# Side-chain substitutions in a minibinder against a DUF3806 protein

The target is a DUF3806 domain-containing protein from Verrucomicrobiaceae.

Target sequence: MSQITTRPPNAEEQSILDGATAWVNELLEKEFKTKIRLTGTREDIPNLHTMLSEGPYTADPNAELTTFGIVFGHVLAREIPMRWVFYRDEQGSDLALQYQDLELFSFPCDMIFKRVEEGEDINEINLDLMLENLREALAEEAEKMRRSR

Starting binder: PKEKEKVREKYIVKIIDDPDEEEVIFQLRNRENPEEIVFELTIPYENADDLAEIILEELEEFAESEGDEYLAKYANSIVILAAKAWKELEEEN

Predicted complex (target, then binder):
């Protein structure tokens, strides 16, 4: 019997979430010498696509993909009614996005990494399509939950 | 819609270093017809520290004047590619 608990991110967890954005902005500022910055909105997606395709930037590509996953998570939270929570169940814990106040969760930290780990070409990852598919799936599941009570 | 979602699917971003003229040349070319230069900008070395900002400003003005919504949407991504290309040229020298 699975038990799920959630709570708001604590200060250290929030620092990890904010630090992902700061890390990407540092690349844009110091490595590429641009004034382009992440906005946390869907406008970031073309830039994220380009940066993913032009990587890796460090010797640890898995941590790097996790960082880009968090930045995509900020876009998801802005575009879909989800909020960051610290999620825990019997198998483990992670930062997640919770849809409204339902038991519907997404795990952006792993979304890009897992696709690459499963052999998907990073150049073919389509964050716009992932966002739209997620929006539709969550809305459908939420409606299903309302109707079944 | 079924429009291309990535800059590299529609364009080739090229940076040409011209040390004899002390200039950097930015070119945006049509990927399906690479001899076609869609937009070109020459940047003197004295302004090269601001290369990314200059390209962005000029590219956004060009996109607006042409009514090219795709180019306006992807201008930032194009500039990131240009900045990376320039950085790679500097590292090779």

Every structure and effect described here comes from prediction rather than measurement.

## 1. p.Ala52Ser

With p.Ala52Ser, predicted binding goes down. Binder Ala52, in the first helix, rests against Thr34 in a target loop, and serine keeps that contact. Its hydroxyl may cost more to shield from water than it repays. The starting design remains the incumbent.

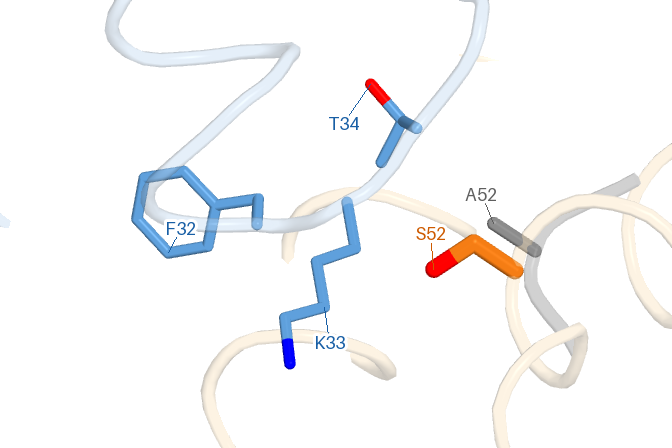
p.Ala52Ser near target Phe32, Lys33 and Thr34, with the old side chain gray, the new one orange and target residues blue. Dashes in these pictures mark polar contacts in a single prediction; some don't hold up in repeat predictions, and the text doesn't count them.

## 2. p.Lys6Arg/p.Ile80Met

With p.Lys6Arg/p.Ile80Met introduced, predicted affinity falls. In the incumbent, Lys6 on the first strand touches target His49 and hydrogen-bonds to the backbone of target Asn123 and Ile125. Ile80, in the binder's second helix, nestles among target Leu28, Ile36, Asn47 and Thr50. The variant cannot be placed reliably on the target, and either substitution could be responsible. Both are dropped.

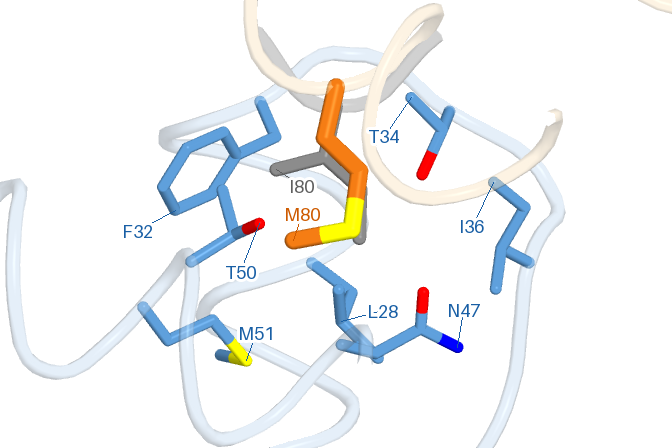
p.Ile80Met among target residues including Leu28, Phe32, Ile36 and Thr50.

## 3. p.Lys6Arg/p.Glu53His/p.Leu81Val/p.Lys84Leu

Against the incumbent, p.Lys6Arg/p.Glu53His/p.Leu81Val/p.Lys84Leu is predicted to lose heavily on binding. Besides replacing Lys6, it alters binder Glu53, which lies against target Lys35, and Leu81, which contacts target Thr50 and Glu54. Binder Lys84 leans on target Phe32 and forms a salt bridge with Glu54 that leucine cannot make. Lost charge pairing may contribute, but no dependable pose emerges and no substitution is isolated. None is kept.

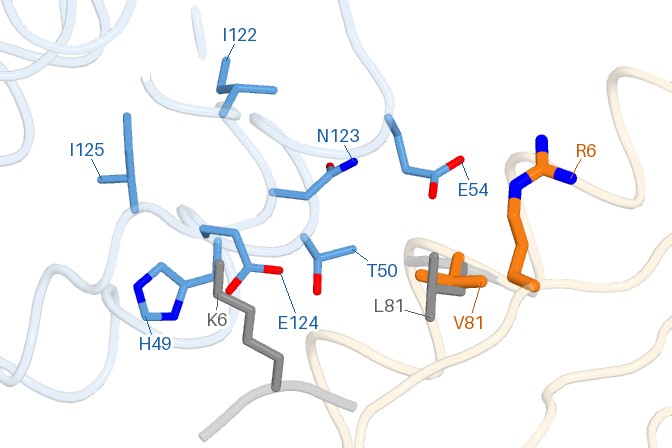
p.Lys6Arg and p.Leu81Val, laid onto the earlier pose, near target His49, Thr50, Glu54 and Asn123.

## 4. p.Pro1Met

The predicted consequence of p.Pro1Met is strengthened binding. Neither residue makes lasting contact with the target from the binder's N-terminus. Elsewhere, binder Lys6 leaves target His49, Asn123 and Ile125 for a salt bridge with target Glu54, while binder Arg8 gains a hydrogen bond to the backbone of target Pro46. This rearrangement may account for the gain, though how methionine prompts it is unclear. The design becomes the incumbent.

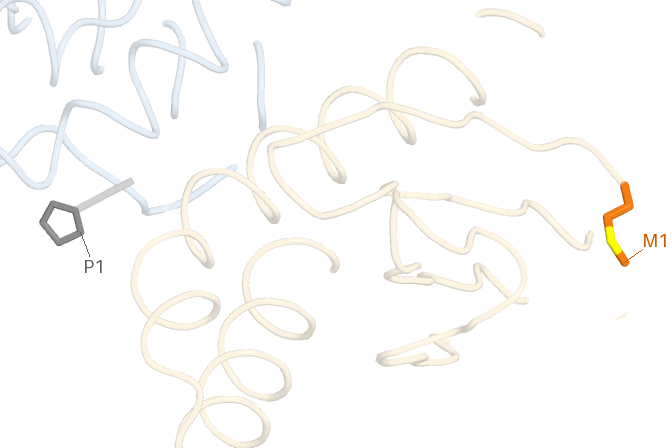
p.Pro1Met, with the old binder laid onto the new pose and no target residue near enough to draw.

## 5. p.Glu53Asp/p.Tyr74Phe

Relative to the incumbent, predicted affinity increases following p.Glu53Asp/p.Tyr74Phe. Like glutamate, binder Asp53 touches target Lys35 and hydrogen-bonds to its backbone, but with a shorter, less flexible side chain. Binder Phe74 lies on target Pro46 as tyrosine does, a common pairing of aromatic ring and proline. The unchanged contacts do not explain the gain or show which substitution provides it. Both carry forward.

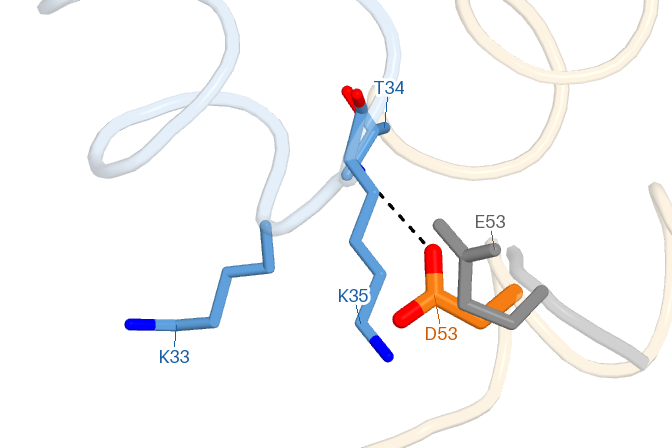
p.Glu53Asp beside target Lys33, Thr34 and Lys35.

## 6. p.Asp53His/p.Ile80Leu

With p.Asp53His/p.Ile80Leu, predicted binding goes down sharply. Binder His53 gives up the acid's hold on target Lys35. Leu80 keeps isoleucine's neighbors, which include target Phe32 in this incumbent, and also reaches target Thr34. A new salt bridge between binder Glu90 and target Lys33 does not rescue the design. The lost loop contact is a plausible cause, but leucine's different branching could also matter. The incumbent stands.

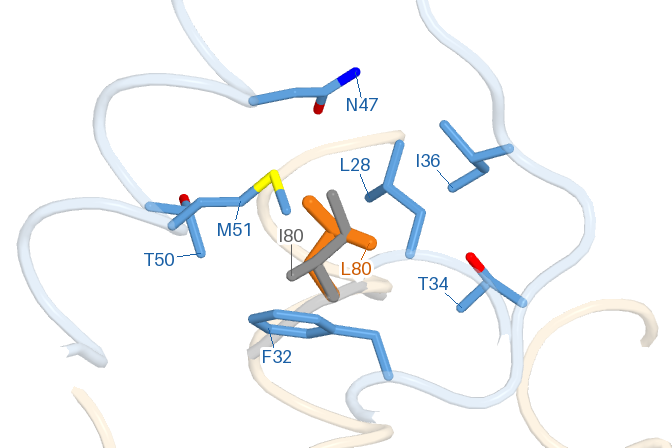
p.Ile80Leu surrounded by target Leu28, Phe32, Thr34, Ile36, Asn47, Thr50 and Met51.

## 7. p.Arg31Lys/p.Asn76Gly

With p.Arg31Lys/p.Asn76Gly introduced, predicted affinity holds about steady. Binder position 31 lies in a loop and does not consistently engage the target with either residue. Asn76, in the binder's second helix, rests on target Ile36, whereas glycine only grazes Ile36 and Asn47. New contacts from binder Asp53 to target Thr34 and from binder Ile80 to target Met51 may offset that loss. Neither substitution is adopted here.

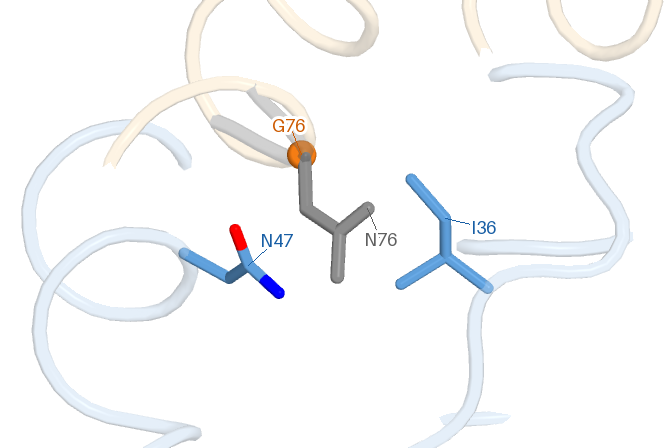
p.Asn76Gly next to target Ile36 and Asn47.

## 8. p.Asn76Gly

Against the incumbent, p.Asn76Gly alone likely ties on predicted binding. Glycine again only skims target Ile36 and Asn47, while binder Arg8 now meets target His49 and binder Lys73 meets target Pro46. The asparagine side chain thus appears dispensable, even though it touches the target. The incumbent is unchanged.

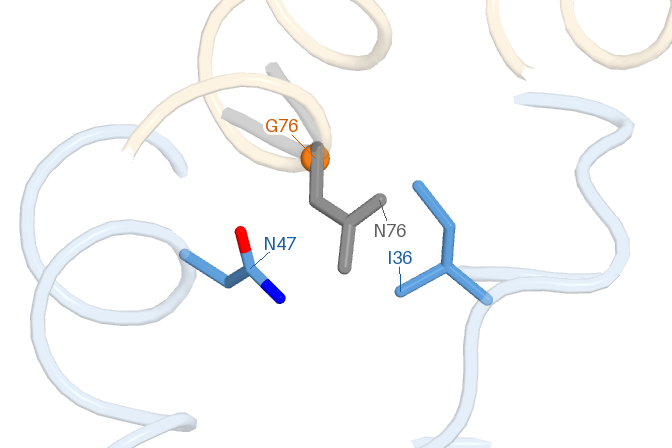
p.Asn76Gly on its own, beside target Ile36 and Asn47.

## 9. p.Ile80Tyr

The predicted consequence of p.Ile80Tyr is greatly weakened binding. Binder Ile80 fits into a partly hydrophobic patch formed by target Leu28, Phe32, Ile36, Asn47 and Thr50. With tyrosine, the complex has no trustworthy pose. A rigid ring tipped with a hydroxyl is probably too bulky for this space, and isoleucine stays.

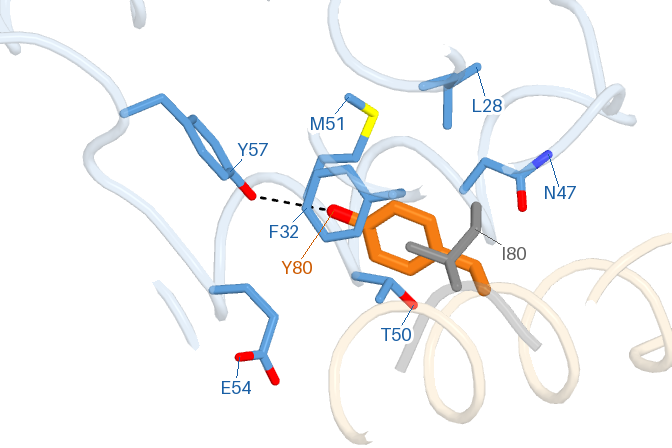
p.Ile80Tyr near target Leu28, Phe32, Thr50, Met51 and Tyr57.

## 10. p.Phe74Tyr/p.Ala75Val/p.Asn76Gly/p.Leu81Ala

Predicted affinity increases over the incumbent following p.Phe74Tyr/p.Ala75Val/p.Asn76Gly/p.Leu81Ala. All four lie in the binder's second helix. The restored Tyr74 still covers target Pro46, and position 75 has no persistent target contact before or after. Gly76 gives up close packing on target Ile36, and Ala81 merely brushes target Thr50, where leucine engages both Thr50 and Glu54.

Meanwhile, binder Asp53 gains packing and a hydrogen bond with target Thr34, and binder Lys73 reaches target Pro46. Binder Ile80 loses target Ile36, and binder Lys84 loses a hydrogen bond to the backbone of target Glu54. Smaller side chains may let the helix settle differently, but glycine alone gives no gain and the other substitutions are not isolated. All four enter the new incumbent.

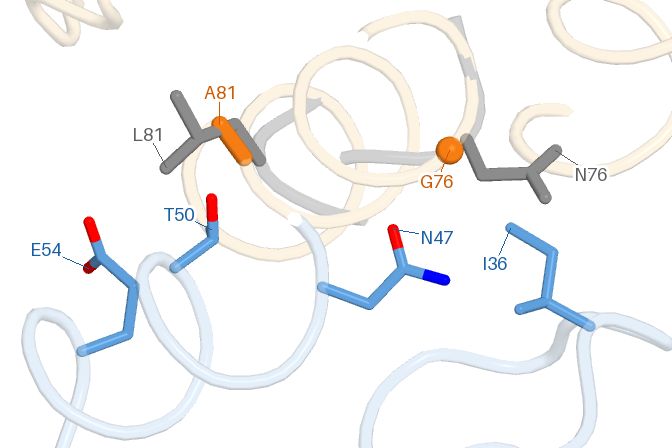
p.Asn76Gly and p.Leu81Ala facing target Ile36, Asn47, Thr50 and Glu54.

## 11. p.Ile80Val

With p.Ile80Val, predicted binding goes down steeply. Valine, one carbon smaller, retains target Phe32 and Thr50 but no longer reaches Leu28, Asn47 or Met51. Binder Lys73 also slips off target Pro46. Together with the tyrosine result, this suggests a closely fitted site that tolerates neither too little nor too much bulk. Ile80 is retained.

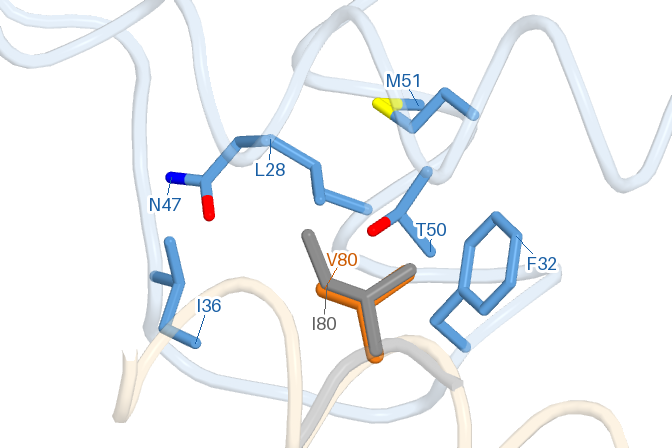
p.Ile80Val amid target Leu28, Phe32, Asn47, Thr50 and Met51.

## 12. p.Leu56Met

With p.Leu56Met introduced, predicted affinity falls. Leu56, in the binder's first helix, spans target Lys35 and Ile36, while methionine keeps only Ile36. Binder Asp53 trades its Thr34 contacts for a salt bridge with Lys35, and binder Ile80 regains Ile36. Branched leucine may brace this target loop better than flexible methionine, and it stays.

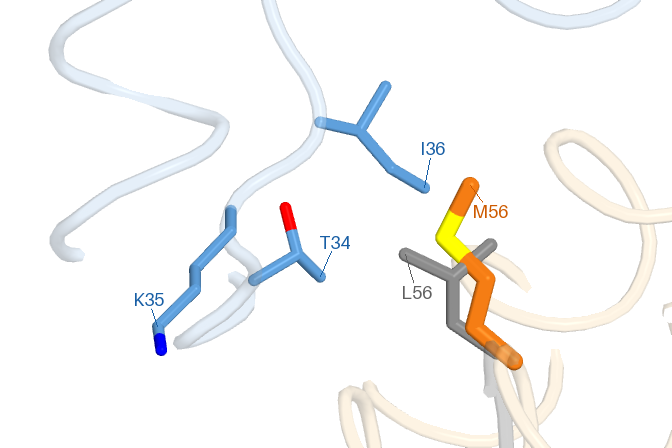
p.Leu56Met against target Thr34, Lys35 and Ile36.

## 13. p.Lys6Tyr/p.Asp49Glu

Against the incumbent, p.Lys6Tyr/p.Asp49Glu is expected to lose on binding by a wide margin. Neutral tyrosine cannot keep binder Lys6's salt bridge to target Glu54 and hardly reaches that residue. In a binder loop, Glu49 loses aspartate's faint contact with target Lys33. The missing salt bridge seems the likelier cause, although the substitutions are not separated. Both are set aside.

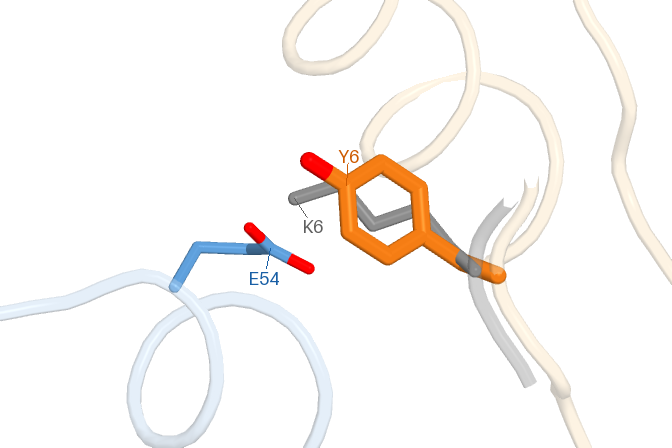
p.Lys6Tyr beside target Glu54.

## 14. p.Arg8Val/p.Asp53Glu

The predicted consequence of p.Arg8Val/p.Asp53Glu is weakened binding. Arg8, on the binder's first strand, packs against and hydrogen-bonds to target Thr50 and forms a salt bridge with target Glu54. Short, nonpolar valine retains only a glancing contact with Thr50. Binder Glu53 still holds target Lys35 but loses aspartate's packing and hydrogen bond with Thr34. Either loss could matter, and neither substitution is kept.

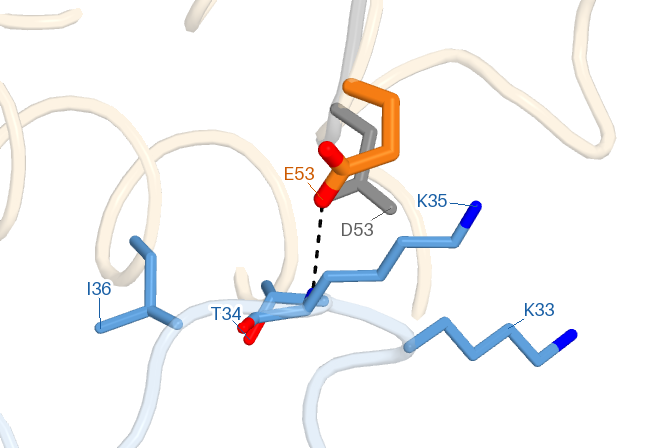
p.Asp53Glu along target Lys33, Thr34, Lys35 and Ile36.

## 15. p.Lys73Arg

Relative to the incumbent, predicted affinity is roughly maintained following p.Lys73Arg. Arginine preserves binder Lys73's salt bridge with target Asp128, but leaves target Pro46 and approaches the like-charged target Arg42. The shared charge pair may be what counts most here. Lysine stays.

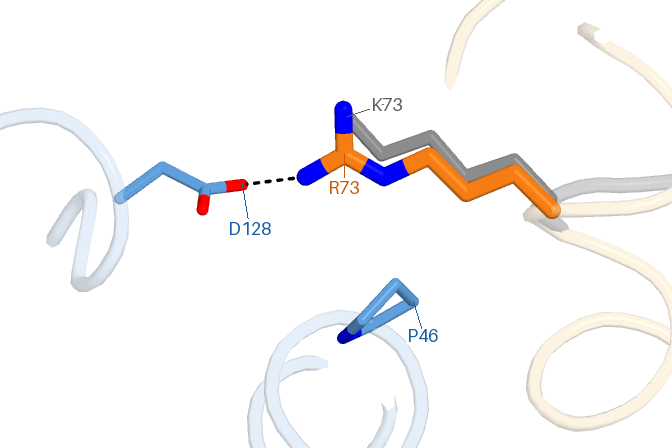
p.Lys73Arg near target Pro46 and Asp128.

## What the target wants

Design 10 is the best overall, with a confidently modelled interface and far stronger predicted binding than the start. Its net changes are p.Pro1Met/p.Glu53Asp/p.Ala75Val/p.Asn76Gly/p.Leu81Ala.

Final binder: MKEKEKVREKYIVKIIDDPDEEEVIFQLRNRENPEEIVFELTIPYENADDLADIILEELEEFAESEGDEYLAKYVGSIVIAAAKAWKELEEEN

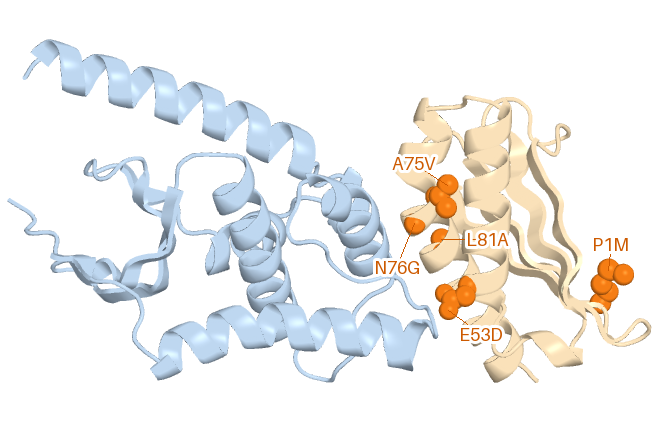
The final complex, with the target pale blue, the binder pale orange and side chains that differ from the start as orange spheres.

The predictions favor isoleucine at binder position 80, fitted against target Leu28, Phe32, Asn47, Thr50 and Met51. Valine and tyrosine each cost a great deal, and leucine and methionine appear only in losing combinations. Nearby, binder Val79 and Ala83 supply nonpolar packing on target Ile36 and Phe32, and position 74 offers an aromatic ring to target Pro46. Positions 76 and 81 can be small in this setting.

Along the target's Thr34 to Ile36 loop, the models prefer binder Ala52 to serine and Leu56 to methionine. They also lean toward aspartate at binder position 53, though it is never changed alone.

Positive binder side chains meet the target's acids: Lys6 and Arg8 pair with Glu54, Lys84 and Lys87 with Glu31, and Lys73 with Asp128. Every combination that removes one of these charges scores as a weaker predicted binder. The predictions therefore favor keeping them, and avoiding histidine at position 53 or any change of bulk at position 80.